# Redesigning an antibody against a Campylobacter DUF6984 protein

The target, a DUF6984 family protein from Campylobacter: MRKIRPITTDELRLLNQILKNVYQLRKDRFFYVYEVVTLNDGGMGSFCFYYNNGVDPGKLEDKVYAIGEIEFFDIDNVGCLATLYAYNDNRVAELDIWKYDFSQLKQIPKYF

The starting antibody Fv: VH: EVQLVESGGGLVQPGKSLKLSCEASGFSFGDSYMHWVRQAPGRGLESVAYIGRPPSDTKYADAVKGRFTVSRDNAKNLLFLQMNILKSEDTAMYYCARYEPGFGYWGQGTMVTVSS VL: DIQMTQSPSSLPASLGDRVTINCQASQDSLSGANWYQQKPGKAPKLLIYYADRLADGVPSRFSGSGSGRDSSFTISSLESEDIGSYYCQQWYKKLATFGPGTKLEIK

Predicted starting complex, target first:
Amino acid sequence: MRKIRPITTDELRLLNQILKNVYQLRKDRFFYVYEVVTLNDGGMGSFCFYYNNGVDPGKLEDKVYAIGEIEFFDIDNVGCLATLYAYNDNRVAELDIWKYDFSQLKQIPKYF
Amino acid sequence: EVQLVESGGGLVQPGKSLKLSCEASGFSFGDSYMHWVRQAPGRGLESVAYIGRPPSDTKYADAVKGRFTVSRDNAKNLLFLQMNILKSEDTAMYYCARYEPGFGYWGQGTMVTVSS
Amino acid sequence: DIQMTQSPSSLPASLGDRVTINCQASQDSLSGANWYQQKPGKAPKLLIYYADRLADGVPSRFSGSGSGRDSSFTISSLESEDIGSYYCQQWYKKLATFGPGTKLEIK
């Protein structure tokens, strides 16, 4: 199993910004936990949520859906696309960060 | 070394179906985003489909939406393109390509010809 | 889908010339343009990514610039091996979109 860690304040801020937009559009409520696992994406900052069920969330192909996205600049002025995925039962599954030059994420911005 | 090998092309009549495959090796396929791109003879490059790390995360060009389905089998390192209701304008070389910074990797292509 | 335009569509040039190809997207994006060279019968080769980053192993005579919707690609001094087709490409909502191409020919 990959290393389980607490979600960071920066990551939580990004998550909540996307969820704010999702609530405006879909009127669905989504649930999440504070334990995450970093994904192997070359350091672009993607992570998935660990629901403490003994299952490695990065190894199973559970059916998930994109529920919202946001673009932002990294502090090196490179554009990023963040996509939030959820399971059918509205548990948040993964936050994917795609940095457009494919370099490592430097810092999630403090303001969106 | 990264390799992508497309297969499944051929001659097919309009209205019929064909399934393309792309076999990947030399990288972590399950962690990669994948694309199908096509090129009609003598024409430019045209996107067909995207598939994300979650196999349900898919996007399609308008020209193929509702007719083509992209899928993947991460255990077998395979990317697929199911092409239904084929039209003459679908005649093209079909490439699979990896979402990749710096080093773009493309397969050799597989030719699909849609003709009566 | 977003649309991309590319000019010129055909570009005859002499060895040693400085050549420039322009590309415009129909929508703004935080993605930068990528540029590809394609030789007849071959898959495309990535030259430039994110507007101005040189891909590994690509000669320094190739460069790119631009932001937002507008991008350009330059060969500072044309060499005979540069004959081929050139495509710009941007990402929009994870789907790649290509320009129509520029065929570069030596006069």

The site spanned the target's strands and adjoining loops. It offered aromatic surface at Phe73, Tyr85, Trp98, Tyr100 and Phe102, interspersed with the acids Glu71, Glu94, Asp96 and Asp101.

Binder residues carry the prefix H: (heavy) or L: (light) and are numbered sequentially along each chain, while target residues have no prefix. Each variant was compared with its parent, the best design up to that point. All structures and binding effects were computed rather than measured.

## 1. H:Y99K + L:Y50K

Were the binder to take on H:Y99K + L:Y50K, the predicted result would be a large loss of binding. In the parent, H:Tyr99 of CDR-H3 lay against Trp98 and Phe102. L:Tyr50 of CDR-L2 met Val78, Tyr100 and Asp101 and hydrogen-bonded to the Gly79 backbone. The variant could not be placed reliably. Flexible, charged lysines were probably poor substitutes for rings, although the two effects could not be separated.

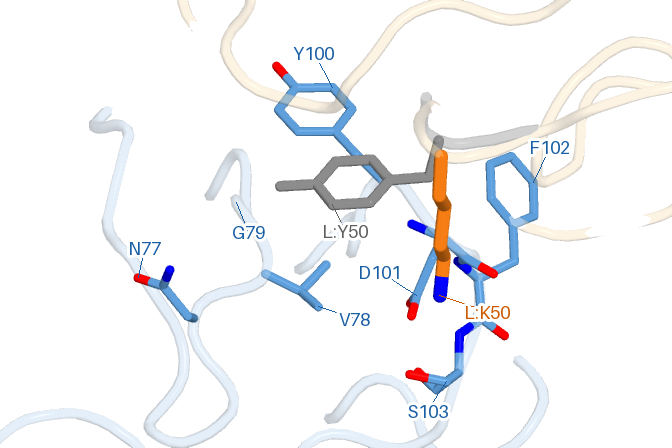
L:Y50K laid onto the parent's pose, with the old side chain gray, the new one orange and target residues including Val78, Tyr100 and Asp101 blue. Here and below, any dashes link polar atoms that lie close in one sampled model; a bond that most other predictions lack is treated as absent in the text.

## 2. H:G30E + L:R53K

H:G30E + L:R53K was flagged in the prediction as probably tighter than the parent. In CDR-L2, L:Lys53 kept the arginine's salt bridge to Asp101 without its packing. Position H:30 in CDR-H1 made no lasting contact before or after. Elsewhere, L:Lys94 gained a salt bridge to Glu69 but lost its hydrogen bond to Tyr85. The contacts gave no clear explanation for the gain. Both changes were carried forward.

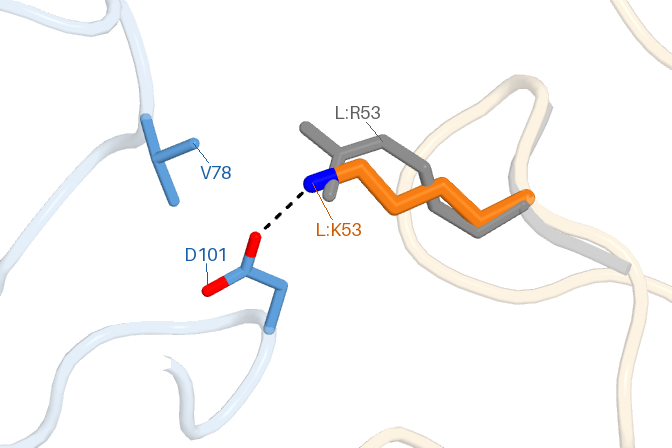
L:R53K beside target Val78 and Asp101.

## 3. H:Y33I + L:Y50Q

With H:Y33I + L:Y50Q, predicted affinity was greatly diminished versus the parent. H:Tyr33 in CDR-H1 had hydrogen-bonded to Asp96 and rested against Trp98 and Phe102, while L:Tyr50 had bonded to the backbone of Asn77 and Gly79. No dependable pose emerged. Tyrosine combines a flat ring with a hydroxyl, a pairing neither replacement could reproduce.

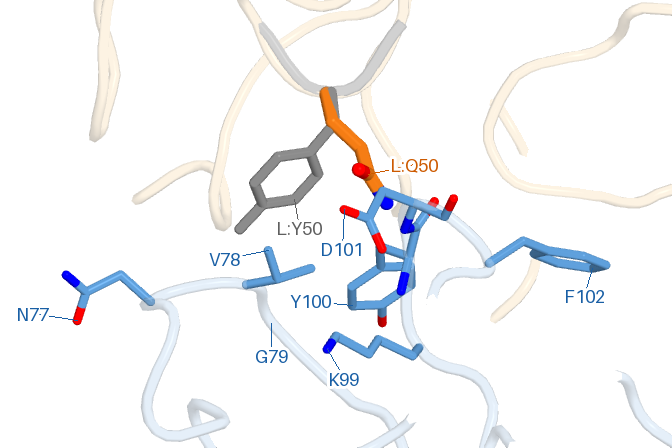
L:Y50Q laid onto the parent's pose near target Asn77, Val78, Gly79 and Tyr100.

## 4. H:P55V + L:Y50F

After H:P55V + L:Y50F, the binder was expected to bind far more loosely. H:Pro55 in CDR-H2 had leaned on Glu61 and Asp62, whereas valine only grazed Leu60. L:Phe50 preserved the ring's contacts with Val78, Tyr100 and Asp101 but lacked the hydroxyl that bonded to the target backbone. That loss was a plausible cause, though it was not isolated.

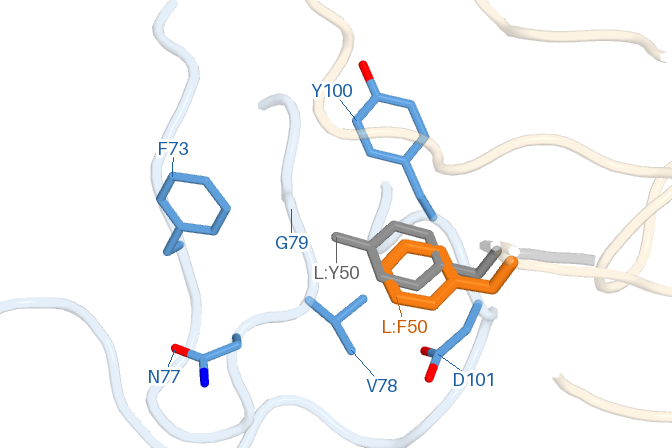
L:Y50F among target Asn77, Val78, Gly79, Tyr100 and Asp101.

## 5. L:D52N

For L:D52N, the computed verdict was a roughly equivalent binder. Neither residue at this CDR-L2 position engaged the target steadily, so removing the negative charge apparently mattered little. The parent was kept.

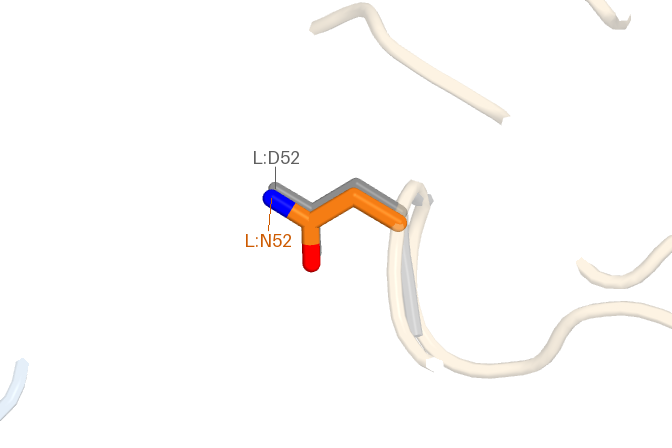
L:D52N, with no target residue close enough to draw.

## 6. L:Y50K

Predicted affinity following L:Y50K turned out far lower. Lysine touched Asp101 but gave up the packing against Val78 and Tyr100 and the bonds to the Asn77 and Gly79 backbone. H:Tyr99 also lost a hydrogen bond to the Tyr100 backbone. Made alone, this change suggested that a positive charge near an acid could not make up for a well-seated tyrosine.

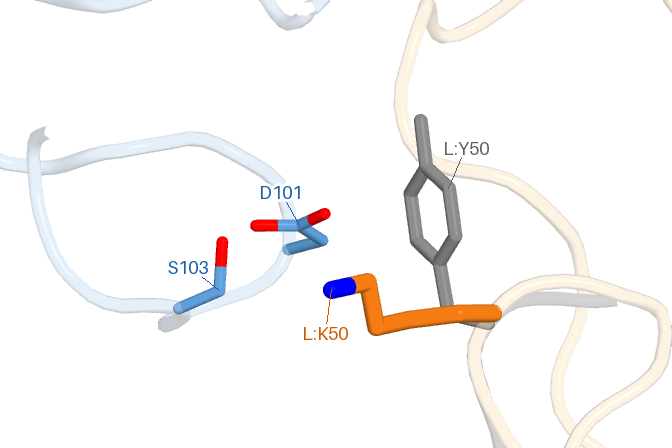
L:Y50K near target Asp101 and Ser103, with the parent laid onto the new pose.

## 7. L:Y49K

Had the binder adopted L:Y49K, the expected result would have been a loss of binding. L:Tyr49, a framework residue, had rested against Asp101, and lysine found no stable partner. The ring probably supported the interface despite lying outside the CDRs.

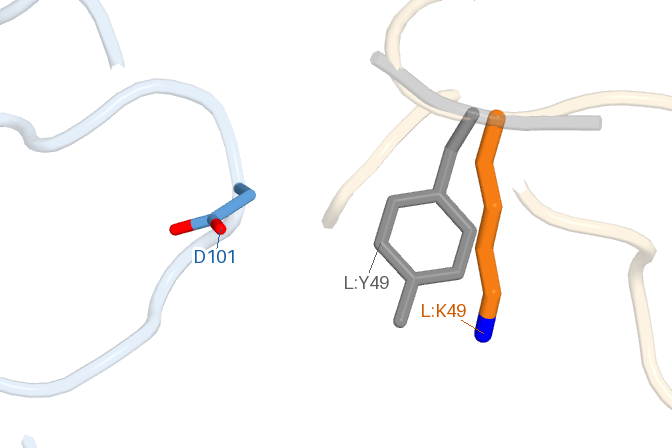
L:Y49K beside target Asp101.

## 8. H:R53N + L:L30Y

The prediction flagged H:R53N + L:L30Y as probably far looser than the parent. H:Arg53 in CDR-H2 had formed a salt bridge with Glu94, and L:Leu30 in CDR-L1 had nestled among Glu71, Phe72, Phe73 and Gly79. The variant's placement was uncertain. Neutral asparagine could not supply the ion pair, and tyrosine may have been too bulky, so either could have been responsible.

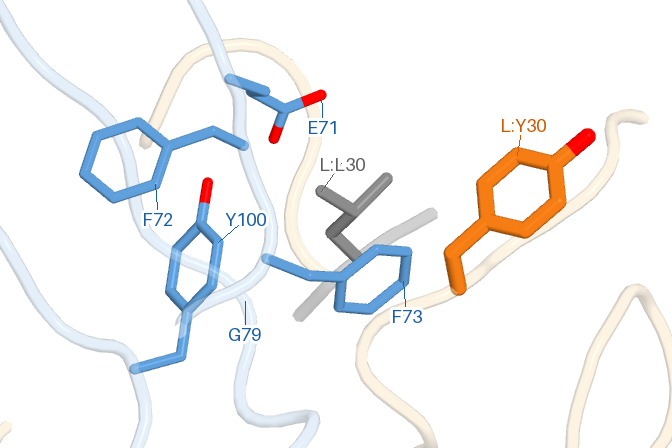
L:L30Y laid onto the parent's pose near target Glu71, Phe72, Phe73 and Gly79.

## 9. H:P55A + L:S31G

With H:P55A + L:S31G, modelled affinity stayed near the parent's. H:Ala55 gave up the proline's contacts with Glu61 and Asp62. In CDR-L1, L:Gly31 only brushed Tyr100, where serine had packed. Neither original side chain therefore seemed essential, which added to the suspicion about L:Y50F in variant 4. The changes were not kept.

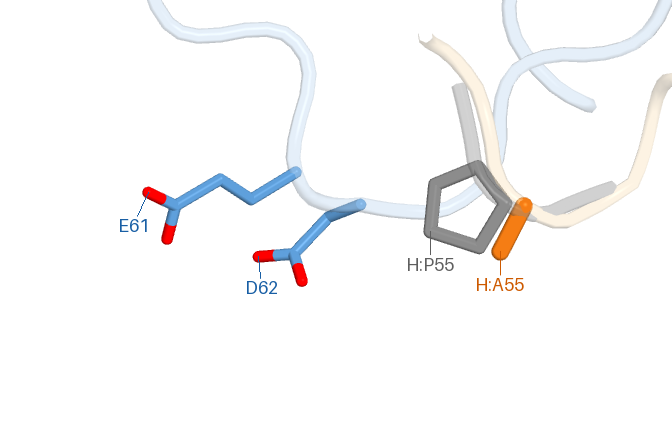
H:P55A beside target Glu61 and Asp62.

## 10. H:S56Y + L:Y50F

After H:S56Y + L:Y50F, binding was predicted to be much looser. H:Ser56 in CDR-H2 had bonded to the Val64 backbone and touched Tyr65, but tyrosine lay against Lys63 instead. L:Phe50 lost the bonds to Asn77 and Gly79 and, this time, the Tyr100 contact. A second steep drop involving L:Y50F pointed toward the hydroxyl, although the bulky H:Tyr56 may have contributed.

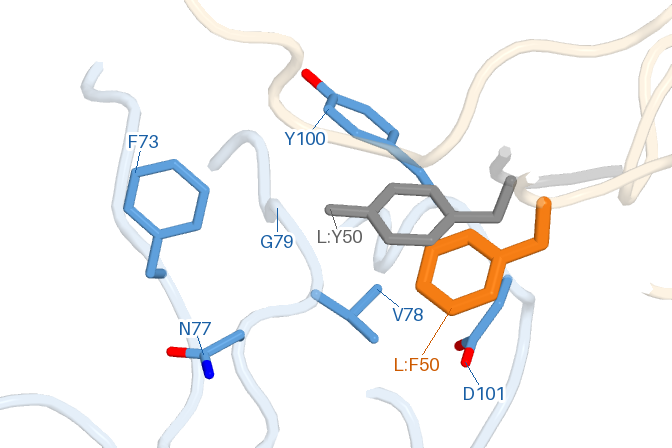
L:Y50F with target Asn77, Val78, Gly79 and Tyr100.

## 11. L:L30Q

The computed verdict on L:L30Q was an impaired binder. Glutamine still reached Glu71 and Phe73 but no longer met Phe72 or Gly79, and L:Lys94 traded its Glu69 salt bridge for a hydrogen bond to Tyr85. A polar amide probably suited this largely nonpolar patch less well than leucine's branched hydrocarbon.

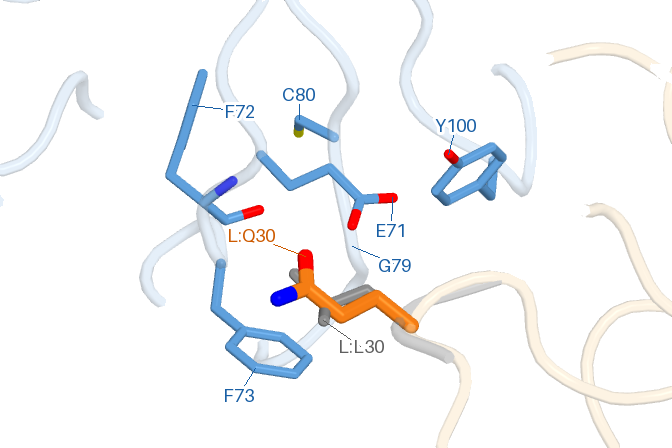
L:L30Q among target Glu71, Phe72, Phe73 and Gly79.

## 12. L:L95F

Modelled affinity following L:L95F turned out higher. Neither leucine nor phenylalanine at this CDR-L3 position made steady contact with the target. Elsewhere, H:Asp31 gained a hydrogen bond to Asn40 and H:Arg53 one to Ser46, while some contacts with Tyr100 and Phe102 disappeared. The larger side chain may have shifted the binder's loops, but no direct contact explained the gain. This variant became the parent.

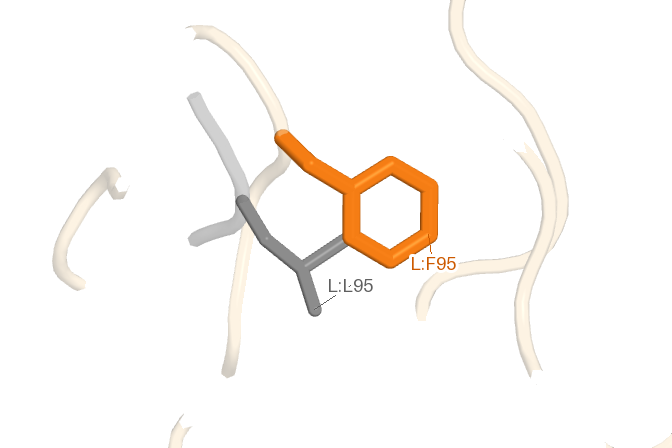
L:L95F, with no target residue near enough to show.

## 13. L:L30V + L:Y50L

Were the binder to carry L:L30V + L:Y50L, a large loss of binding would be predicted. The shorter L:Val30 picked up Tyr100 but lost Phe72, Gly79 and a hydrogen bond from its own backbone to Glu71. L:Leu50 lost Val78 and the bonds to Asn77 and Gly79. Hydrophobicity alone was apparently not enough for this pair of positions.

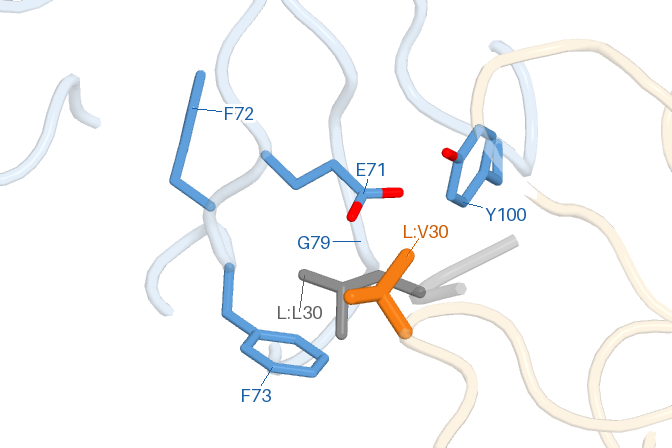
L:L30V near target Glu71, Phe73 and Tyr100.

## 14. H:S56G + L:S29R

H:S56G + L:S29R was flagged as probably indistinguishable from the parent in predicted binding. In CDR-L1, L:Arg29 replaced serine's hydrogen bond to Glu71 with a salt bridge. H:Gly56 only skimmed Lys63 and Val64, and H:Arg53 lost a salt bridge to Asp96. Gains and losses may have cancelled, or each may have been small. The parent remained.

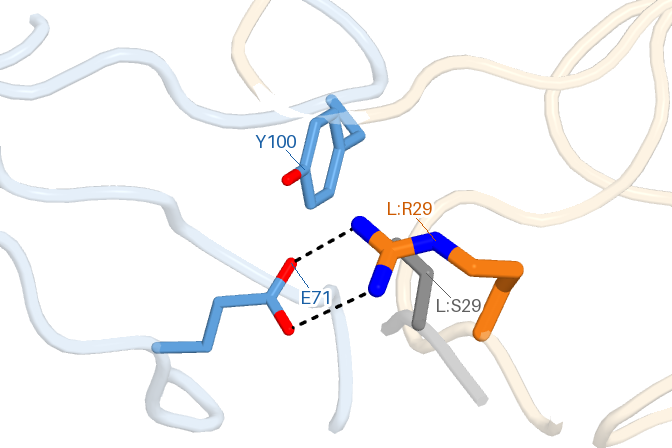
L:S29R beside target Glu71 and Tyr100.

## 15. H:S56Q

With H:S56Q, predicted affinity was essentially retained. Like serine, glutamine lay against Lys63 and hydrogen-bonded to the Val64 backbone. The position seemed to accept a longer polar side chain without benefiting from it, and the change was not carried forward.

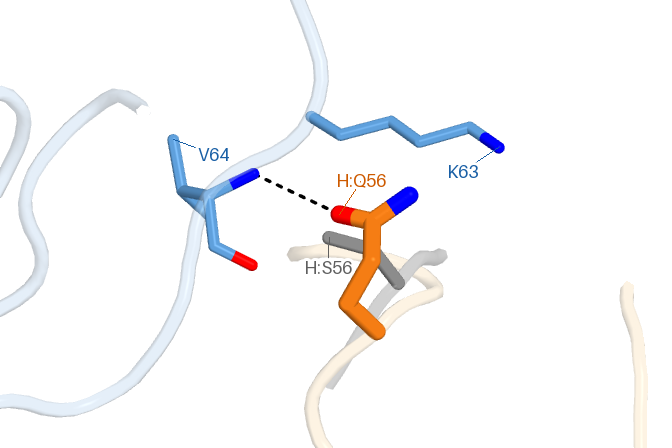
H:S56Q beside target Lys63 and Val64.

## 16. L:S31F

After L:S31F, the binder was predicted to bind far more loosely. Phenylalanine kept serine's contact with Tyr100 and added Trp98. However, H:Tyr33 lost its packing against Asp96, and hydrogen bonds from H:Arg53 to Ser46 and L:Ser29 to Glu71 vanished. The ring may have wedged the surfaces out of register, gaining local contact at the expense of overall fit.

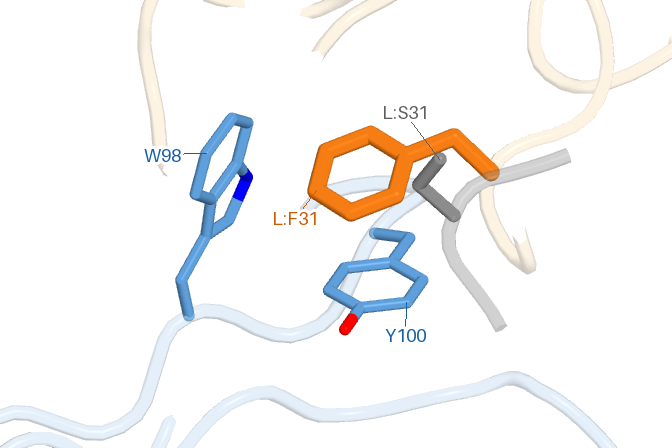
L:S31F beside target Trp98 and Tyr100.

## 17. H:P101A + H:F103T

For H:P101A + H:F103T, the computed verdict was an improved binder. In CDR-H3, H:Pro101 had touched Asp101, whereas alanine settled against Phe102 and Ser103. Position H:103 had no lasting target contact in either form. Farther away, H:Glu30 and H:Asp31 gained salt bridges to Arg2, while H:Arg53 lost its bridge to Asp96. A reshaped CDR-H3 may have let the heavy chain reseat, though neither change could be credited alone. Both were carried forward.

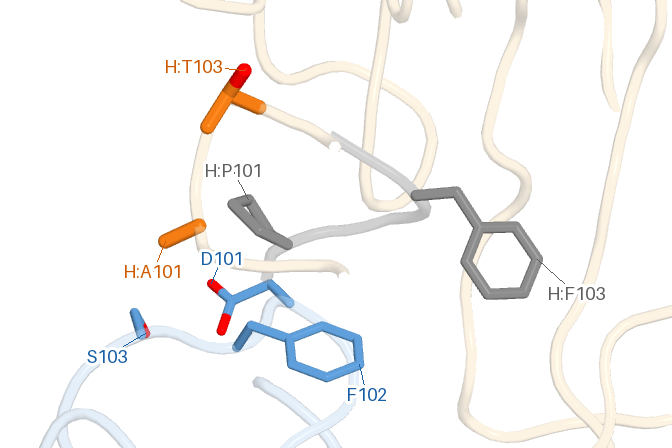
H:P101A + H:F103T near target Asp101, Phe102 and Ser103, with the parent laid onto the new pose.

## 18. H:Y99L + L:S31A

Predicted affinity following H:Y99L + L:S31A turned out much lower. H:Leu99 scarcely reached Phe102, against which tyrosine had packed, while L:Ala31 kept Tyr100 and added Trp98. The salt bridge from H:Glu30 to Arg2 was also lost. Removing the ring seemed the likelier cause, but L:Phe31 had likewise reached Trp98 and fared poorly, so alanine could not be cleared.

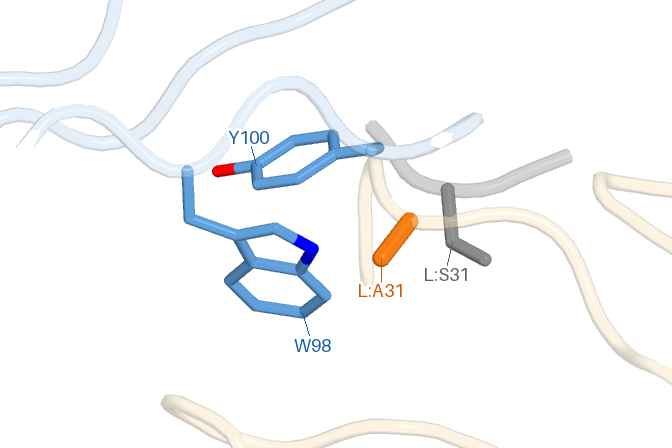
L:S31A beside target Trp98 and Tyr100.

## The final design

Variant 17 was the best overall, combining H:G30E + H:P101A + H:F103T + L:R53K + L:L95F. Its predicted binding was far better than that of the starting antibody, and its interface was modelled with confidence.

Final sequence: VH: EVQLVESGGGLVQPGKSLKLSCEASGFSFEDSYMHWVRQAPGRGLESVAYIGRPPSDTKYADAVKGRFTVSRDNAKNLLFLQMNILKSEDTAMYYCARYEAGTGYWGQGTMVTVSS VL: DIQMTQSPSSLPASLGDRVTINCQASQDSLSGANWYQQKPGKAPKLLIYYADKLADGVPSRFSGSGSGRDSSFTISSLESEDIGSYYCQQWYKKFATFGPGTKLEIK

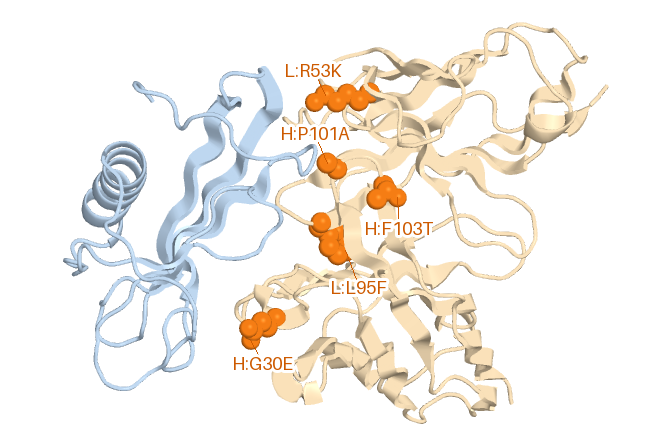
The whole final complex, with the target pale blue, the binder pale orange and the side chains that differ from the start as orange spheres.

## What this target wants

The predictions most consistently favored tyrosine at L:50, with its ring against Val78, Tyr100 and Asp101 and a hydrogen bond to the Gly79 backbone. Nearby, they favored leucine at L:30 against Phe73, a small residue such as serine at L:31, and tyrosine at L:49. H:Tyr33 and H:Tyr99 also appeared worth preserving beside Trp98 and Phe102, though they were changed only in pairs. L:Trp91 and H:Tyr50 shared that aromatic surface but were never varied.

Around this core, the favored design matched charges: H:Arg53 with Glu94, L:Lys53 with Asp101, L:Lys93 with Glu69, L:Lys94 with Asp96, and H:Glu30 and H:Asp31 with Arg2. Predicted gains came from changes at the margins or without direct contact, including phenylalanine at L:95 and the smaller pair at H:101 and H:103. Positions H:55, H:56, L:29 and L:52 tolerated some substitutions.

The predictions argued against trading interface tyrosines for lysines simply because acids lay nearby, making L:30 polar, or adding bulk at L:31. They favored keeping the aromatic core and its hydrogen bonds intact while adjusting the residues around it.